Mutating a minibinder against a Streptomyces lipocalin-family protein

The target was a protein of the lipocalin/fatty-acid binding family from the Streptomyces griseus group, or possibly one domain of it. Its site combined a largely nonpolar helical face bearing a glutamate with a neighboring acidic turn between two strands. All structures and binding effects described here were computed, not measured.

Target sequence: MSSLAGKYELLSDPADRAWDDFLIAVGVSDAHREALMMVKPTVEITVADGTWTLKILSELADQESVFTLGEKVTTRLDGANPDGGTSVFTQPADNKLVESFTVGGIQGQVTRDFSADGLTTTFAGGGQVAVRKYKRV

Starting binder, 88 residues: MRRRPLTEAERREAIRVFEPLMGRALARAERRGSATENERRIFRFVLREARRLGARSDDAEELERIARGDPIEGMRQLYRLYRELRRR

Modelled complex:
């Protein structure tokens, strides 16, 4: 398998209803949700010596997480940036990265499945499930 | 979208989010020398929201007219309008 490192561009509709419902469930403000609907982020991933850098790049903001597996870091959720969120990343398979998060007492999970063609990101929490697909560029 | 009047906290949050959104879209368009379709969508959205945040209808109409002729100038002036709204 080639590296999971790479650039990924959003294919999914940024105004997808399931995504918006997930954002509501994790407490993202109305203004922020509306802004998120207007942008198609690029995800850039690098991995070196066990250190991951996950960048979310868009007109809304450029954000990044720098982490090792098992380390607590701030929750970003594709730029949603819910207040007070903590995430821990694990890698249960070569092509699968799992982010376990807690935001305001809500526990959830982001599963990132990598393939040669792209990245499928599944957000689960607060009784909602949203899928966002990216193409590898 | 159906909208009730914003509380002061909601107004501050909206400005905190929309001002940099417009500013970043503008910066990208300026570097490229043109506005993409998505940056034009951002402009229209952010301009629509400016009215709820206190912008005059005459100002919003003028910005739309300017942007039809020069999208980057329209974006530039809308960004300035948001900076004014933030100061109020």
């Amino acid at each position: 398998m080639s590296s999971l490192a790479g650039k990924y561009e959003l294919l999914s509709d940024p105004a997808d209803r399931a995504w918006d419902d997930f954002l509501i469930a994790v407490g993202v403000s109305d203004a922020h949700r509306e802004a998120l609907m207007m942008v198609k982020p690029t995800v850039e991933i690098t991995v070196a010596d066990g250190t991951w850098t996950l960048k979310i790049l868009s007109e809304l903001a450029d954000q990044e997480s720098v982490f090792t597996l098992g380390e607590k870091v701030t929750t970003r959720l594709d730029g949603a940036n819910p207040d007070g969120g903590t995430s821990v990343f694990t890698q249960p398979a070569d092509n699968k990265l799992v982010e376990s998060f807690t935001v305001g007492g809500i526990q959830g999970q982001v599963t990132r499945d990598f393939s040669a063609d792209g990245l499928t990101t599944t957000f689960a929490g607060g009784g909602q499930v949203a899928v966002r697909k990216y193409k590898r560029v | 979208m159906r909208r009730r009047p914003l509380t002061e906290a909601e107004r501050r949050e909206a400005i905190r989010v929309f001002e940099p959104l417009m500013g970043r879209a503008l910066a990208r368009a300026e570097r490229r020398g043109s506005a993409t379709e998505n940056e034009r969508r951002i402009f229209r959205f952010v301009l629509r929201e400016a009215r709820r945040l206190g912008a005059r209808s005459d100002d919003a109409e003028e910005l739309e007219r300017i942007a039809r002729g020069d999208p980057i100038e329209g974006m530039r002036q809308l960004y300035r309008l948001y900076r004014e709204l933030r100061r109020r």

In the starting design, the first baseline, binder helix 1 laid Val17, Phe18 and Leu21 across target Ala31, His32, Ala35 and Leu60, while its Arg24 and Arg28 met the turn from Ser58 to Asp62. Binder helix 2 covered target Glu34, Met38 and Glu59. In each round a script mutated the baseline, which changed only when a variant was predicted to be better.

1. Consider first Arg2→Pro + Phe18→His + Arg28→Trp, which was predicted to hurt binding severely. Position 2 made no steady contact either way, but His18 lost the packing on target Ala31. Trp28 still lay against the turn, without arginine's hydrogen bond to the target Ser58 backbone or its salt bridges to Glu59 and Asp62. The losses at either position could have been responsible.

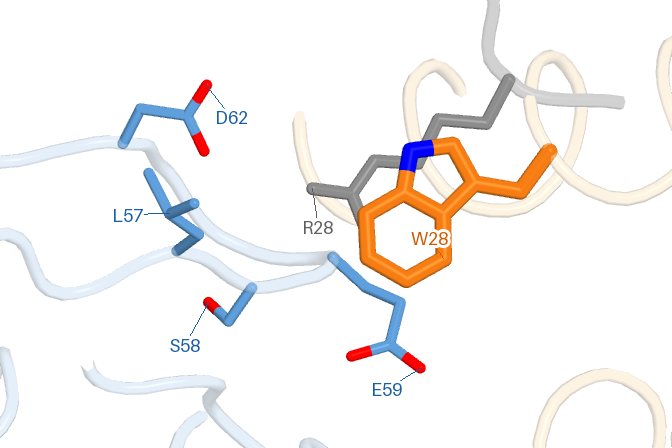
Arg28→Trp beside target Ser58, Glu59 and Asp62, with the old side chain in gray, the new one in orange and target residues in blue. Only one of the repeated predictions is pictured each time, with dashes for its possible hydrogen bonds; the description keeps to bonds found in a majority of the models.

2. The computed effect of Asn38→Arg + Phe45→Pro on affinity was strongly detrimental. Arg38 traded a hydrogen bond to the target Met38 backbone for packing on Lys40, and Pro45 still reached target Met38 but not Glu34. Proline lacks a backbone amide hydrogen, so it may also have distorted helix 2.

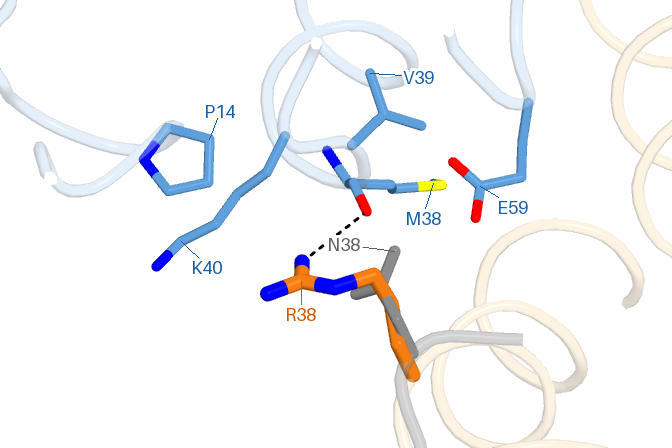
Asn38→Arg beside target Met38, Val39 and Lys40.

3. Variant Phe18→His + Ala25→His was predicted to be sharply affinity-lowering. The original residues had rested on target Ala31 and Glu59, respectively. The variant could not be placed reliably on the target, so its contacts offered no explanation.

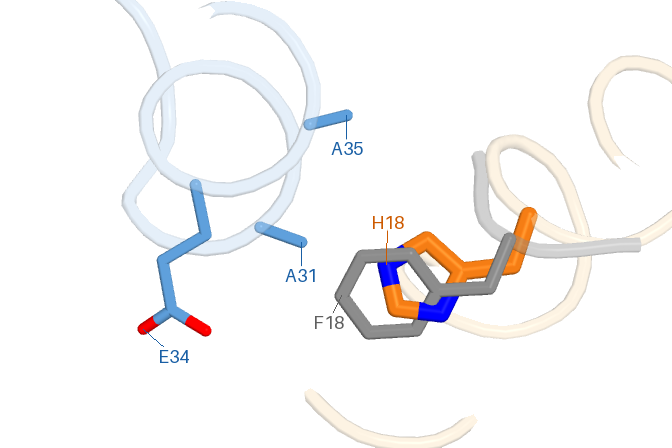
Phe18→His laid onto the baseline pose, near target Ala31, Glu34 and Ala35.

4. With Val17→Glu + Arg24→Tyr + Arg41→Lys, modelled binding went down steeply, and no dependable complex emerged. Val17 had packed on target Ala31 and His32, Arg24 had formed a salt bridge with Asp62, and Arg41 had touched Met38. Putting a charge on a packing surface and removing one beside the acidic turn were both plausible causes.

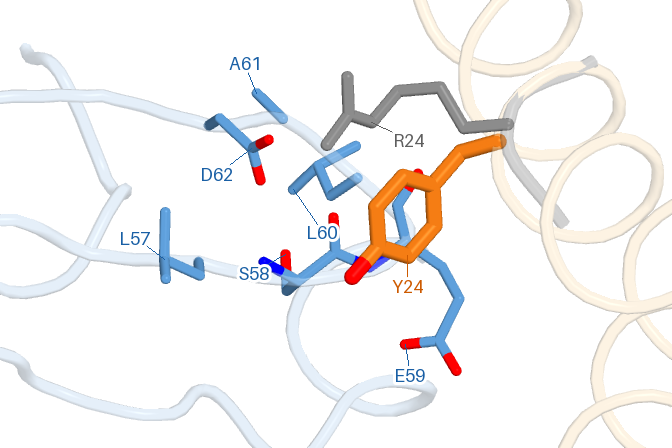
Arg24→Tyr laid onto the baseline pose, beside target Leu57 through Asp62.

5. For Arg24→Gln + Glu39→Lys, binding was expected to fall a long way. The variant's position on the target was uncertain. Lys39 might have relieved the repulsion between binder Glu39 and target Glu59, but the shorter, neutral Gln24 could not form arginine's salt bridge. Suspicion again fell on position 24, though it was not tested alone.

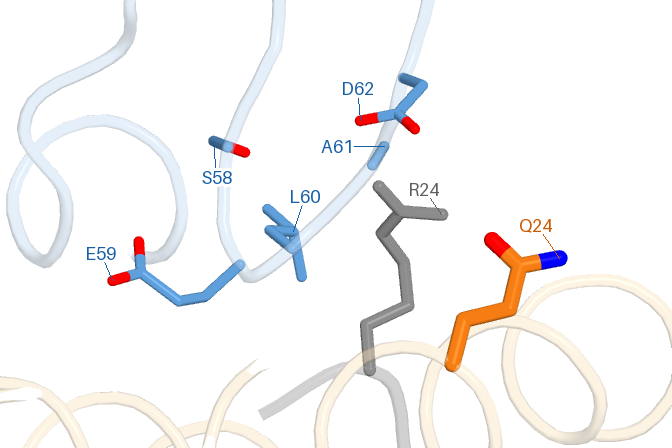
Arg24→Gln beside target Ser58 through Asp62.

6. The Arg3→Glu + Ala14→Gly + Arg28→His mutant looked like a step backward in predicted binding. Glu3 lost the salt bridge to target Glu34, and His28 only grazed target Glu59, probably lacking arginine's reach. Position 14 stayed at the fringe of target Ala31. A new hydrogen bond from binder Asn38 to target Glu59 apparently did not compensate.

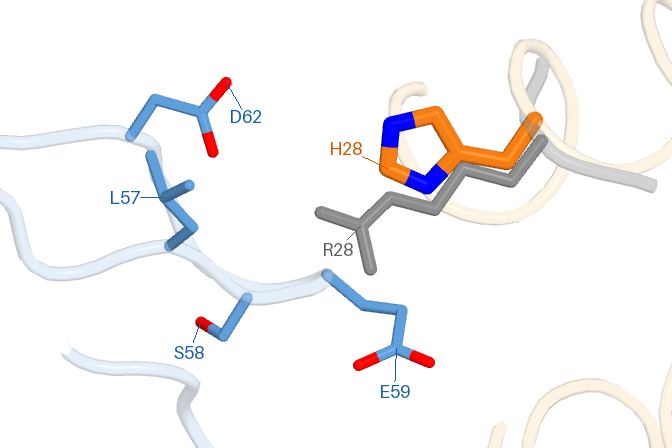
Arg28→His beside target Ser58, Glu59 and Asp62.

7. Next came Arg3→Tyr + Phe18→Gln + Ile42→Lys, which was predicted to harm binding greatly. The old residues had contacted target Glu34, Ala31 and Glu59, respectively, and the variant found no convincing orientation. Lysine near a glutamate can be favorable, but losing nonpolar packing at positions 18 and 42 may have outweighed any attraction.

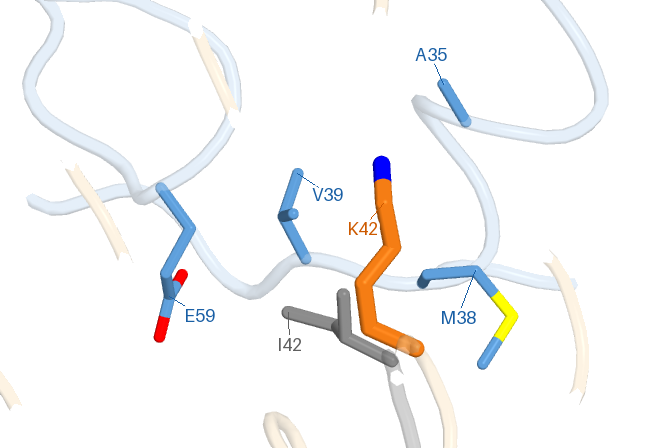
Ile42→Lys laid onto the baseline pose, near target Met38, Val39 and Glu59.

8. The computed effect of Asn38→His + Glu49→Lys on affinity was beneficial. His38 preserved the hydrogen bond to the target Met38 backbone. Glu49 had held a negative charge close to target Glu34, whereas Lys49 formed a salt bridge with it. Turning repulsion into attraction was the likelier source of the gain, although the mutations were not separated. Both entered the baseline.

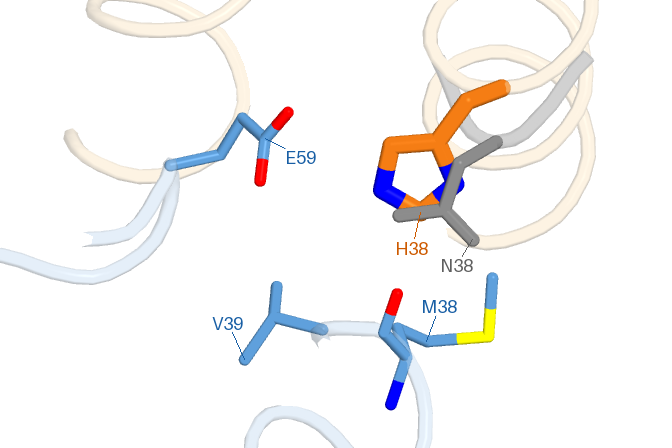
Asn38→His beside target Met38, Val39 and Glu59.

9. Variant Ala14→Arg + Phe18→Leu was predicted to be strongly affinity-lowering. Arg14 packed on target Ala31, which alanine had only brushed, but Leu18 lost the ring's contacts with Ala31 and Ala35. Binder Glu13 and Val17 also lost packing on target Ser29 and His32. Hydrophobicity alone may have been insufficient at position 18, or Arg14 may have crowded the interface.

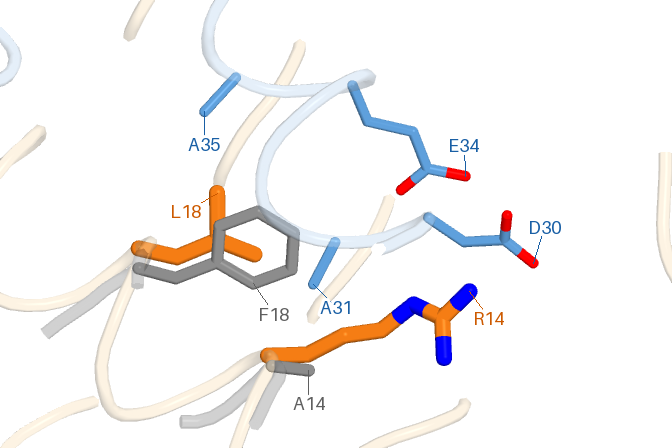
Ala14→Arg + Phe18→Leu beside target Ala31, Glu34 and Ala35.

10. With Pro5→Glu + Lys49→Glu, modelled binding went down. Position 5 had no steady contact before or after, while Glu49 replaced the salt bridge to target Glu34 with the original repulsion. Because His38 remained, this reversal supported the inference that the charge at position 49 mattered.

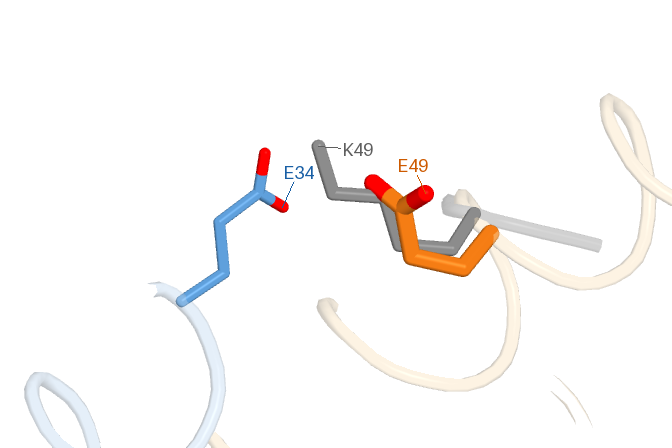
Lys49→Glu beside target Glu34.

11. For Arg24→Tyr + Lys49→Val, binding was expected to fall sharply. Tyr24 still packed on target Glu59 but lost the backbone hydrogen bonds to Ser58 and Glu59 and the salt bridge to Asp62. Val49 no longer engaged target Glu34, and binder Arg28 lost its salt bridge to Glu59. Neutral side chains seemed poor partners for these acidic patches.

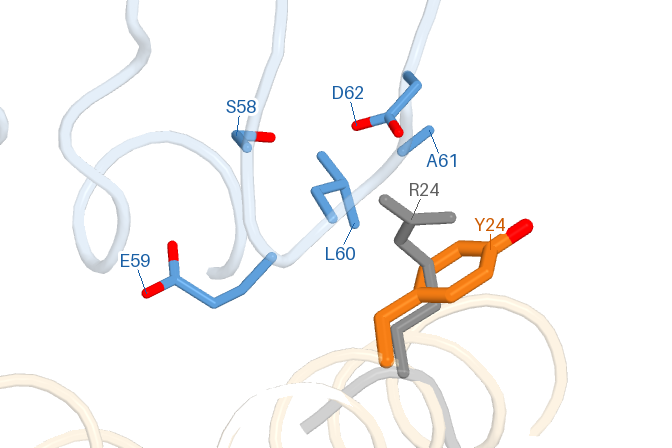
Arg24→Tyr beside target Ser58 through Asp62.

12. The Glu13→Leu + Arg28→Phe + Ile42→Met mutant looked like a large setback in predicted binding. Leu13 could not keep the hydrogen bond to target Ser29. Phe28 lay on target Glu59 without the salt bridge or the hydrogen bond to Ser58, while Met42 packed on Glu59 as isoleucine had. The lost polar interactions offered the simplest explanation.

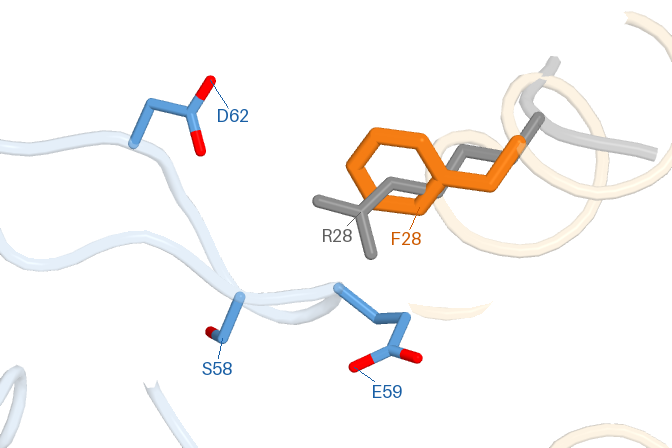
Arg28→Phe beside target Ser58, Glu59 and Asp62.

13. Now consider Phe18→Trp + Leu21→Asn, which was predicted to weaken binding greatly and gave no trustworthy complex. Phe18 had covered target Ala31 and Ala35, and Leu21 had covered Glu59 and Leu60. Tryptophan may have been too bulky, or asparagine too polar, for the middle of the interface.

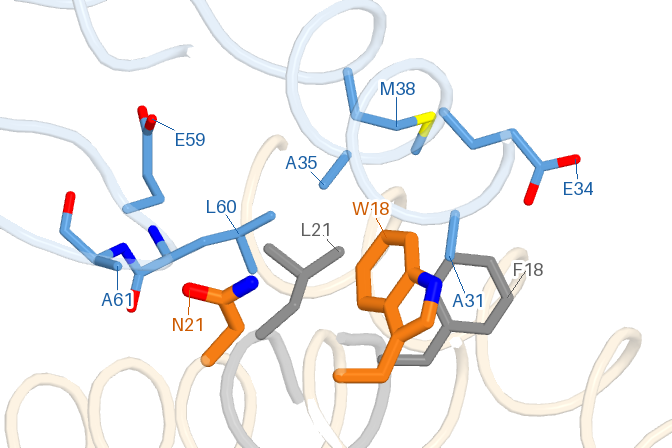
Phe18→Trp + Leu21→Asn beside target Ala31, Ala35, Glu59 and Leu60.

14. The computed effect of Val17→Ile + Ala25→Ile on affinity was beneficial, and both mutations joined the baseline. Ile17 kept the contacts with target Ala31 and His32, and Ile25 reached Glu59, which Ala25 no longer touched steadily. Binder Arg24 and Ile42 gained packing on target Leu60 and Met38, and His38 gained a hydrogen bond to Glu59. The larger nonpolar side chains probably filled the interface better. Binder Arg28 lost its salt bridge to Glu59, suggesting that this pairing was dispensable.

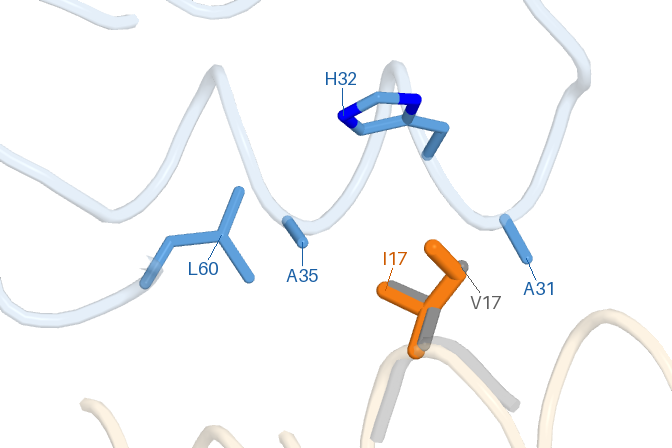
Val17→Ile beside target Ala31, His32, Ala35 and Leu60.

15. Variant Ala14→Asn + Ile17→Leu was predicted to be affinity-lowering. Asn14 only skimmed target Ala31 and Glu34, and Leu17 kept isoleucine's partners, so these contacts explained little. However, binder Phe18 shifted from target Ala31 to Glu34 and Ala35, and Glu13 moved its packing from Ser29 to Ala31, hinting that helix 1 sat less favorably.

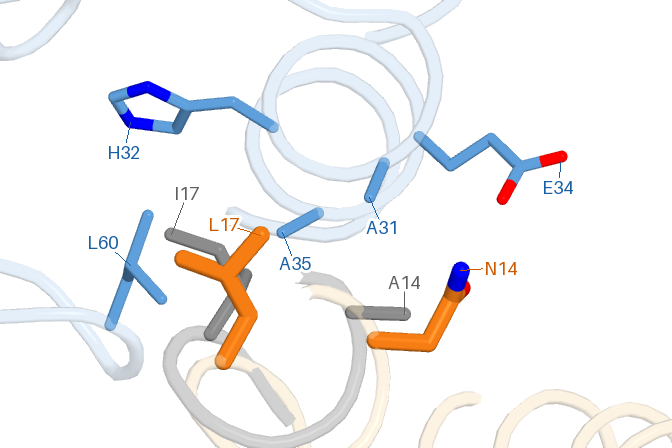
Ala14→Asn + Ile17→Leu beside target Ala31, His32 and Glu34.

16. With Arg3→Lys + Glu19→Gly, modelled binding stayed about the same, and the baseline was kept. Neither position had a steady contact before or after. Binder Arg3 had already lost its initial salt bridge to target Glu34, so there was presumably little to disturb.

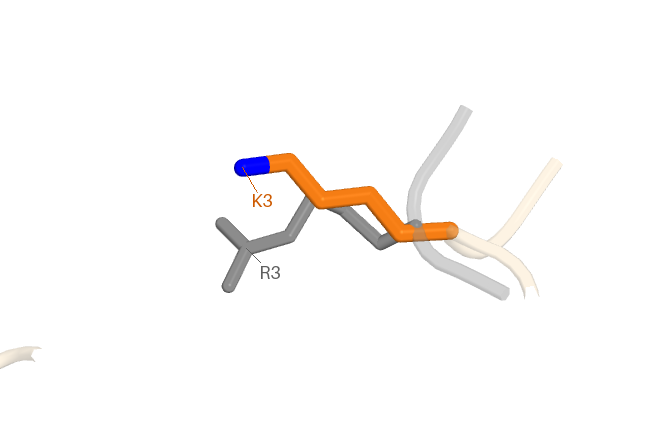
Arg3→Lys, with no target residue near enough to be drawn.

17. For Glu13→Leu + Ala14→Leu, binding was expected to fall steeply. Both leucines packed on target Ala31, but the hydrogen bond from position 13 to target Ser29 disappeared, and binder Phe18 lost its own contact with Ala31. The new contacts appeared to have displaced more useful ones.

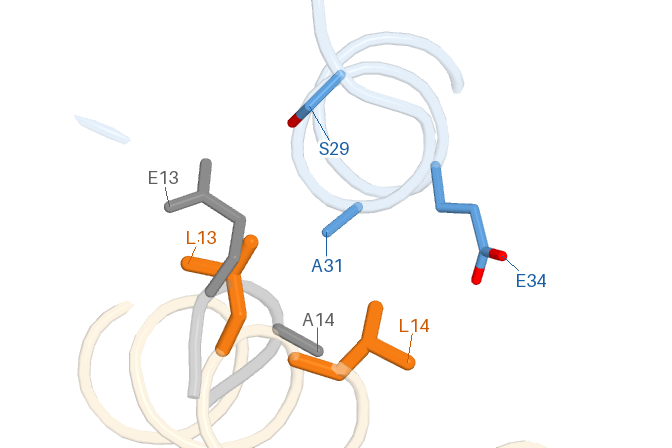
Glu13→Leu + Ala14→Leu beside target Ser29, Ala31 and Glu34.

18. The Pro20→Gln + Asp58→Glu + Arg86→Ala mutant looked like an improvement in predicted binding and became the baseline. Pro20 had made no steady contact, whereas Gln20 hydrogen-bonded to the target Leu60 backbone, as binder Arg24 now did too. Removing proline may also have steadied helix 1. Binder positions 58 and 86 had no steady contacts, so position 20 was the likeliest contributor, though indirect effects were not excluded.

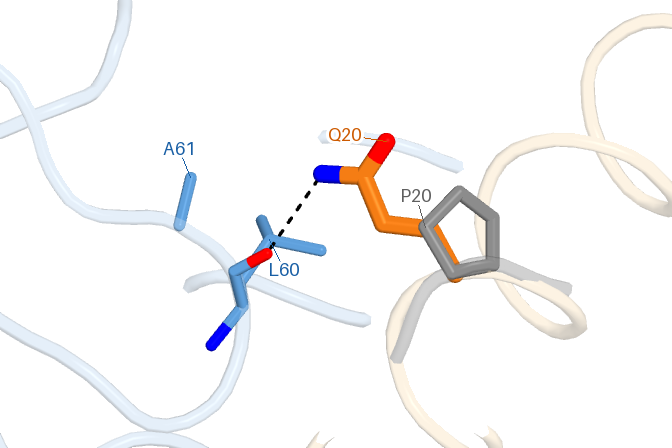
Pro20→Gln beside target Leu60 and Ala61.

19. Next came Met1→Tyr + Phe18→Leu + Leu21→Lys, which was predicted to hurt binding severely and could not be positioned with confidence. Met1 had made no steady contact, but Phe18 had packed on target Ala31, and Leu21 on Glu59 and Leu60. Disruption of this nonpolar center was the probable cause.

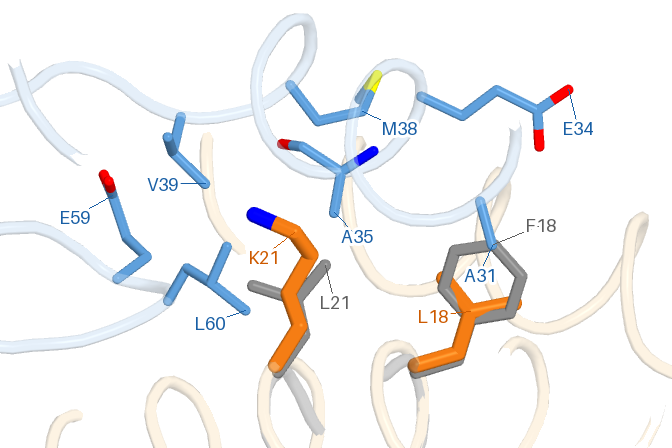
Phe18→Leu + Leu21→Lys laid onto the baseline pose, near target Ala31, Ala35, Glu59 and Leu60.

The best design was that of round 18, carrying Val17→Ile + Pro20→Gln + Ala25→Ile + Asn38→His + Glu49→Lys + Asp58→Glu + Arg86→Ala. It was predicted to bind far better than the start, with a confidently modelled interface.

Final sequence: MRRRPLTEAERREAIRIFEQLMGRILARAERRGSATEHERRIFRFVLRKARRLGARSEDAEELERIARGDPIEGMRQLYRLYRELARR

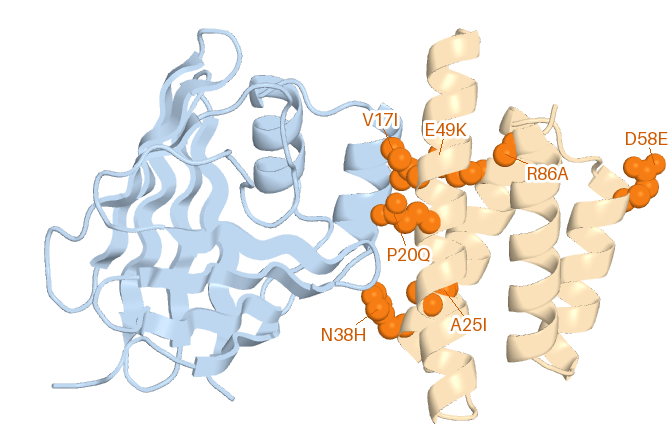
The final complex, with the target in pale blue, the binder in pale orange and the side chains that differ from the start as orange spheres.

Against this target, the predictions favored a nonpolar center bordered by polar and positive groups. The center comprised binder Ile17 and Phe18 on the target helix around Ala31, Leu21 and Ile25 on the turn around Glu59, and Ile42 and Phe45 on Met38. Around it, they favored long positive side chains at binder positions 24 and 28, reaching the backbone of the acidic turn, with Arg24 also pairing with target Asp62 and Lys49 with Glu34. Hydrogen bonds from binder Glu13 to target Ser29, Gln20 to Leu60, and His38 to Met38 and Glu59 completed the interface. Because mutations always came in groups, each preference remained an inference. The predictions argued against a negative charge facing target Glu34, aromatic or shorter replacements for binder Arg24 and Arg28, bulk at position 14, proline in the contacting helices, polar residues in the center, and every replacement tried for Phe18.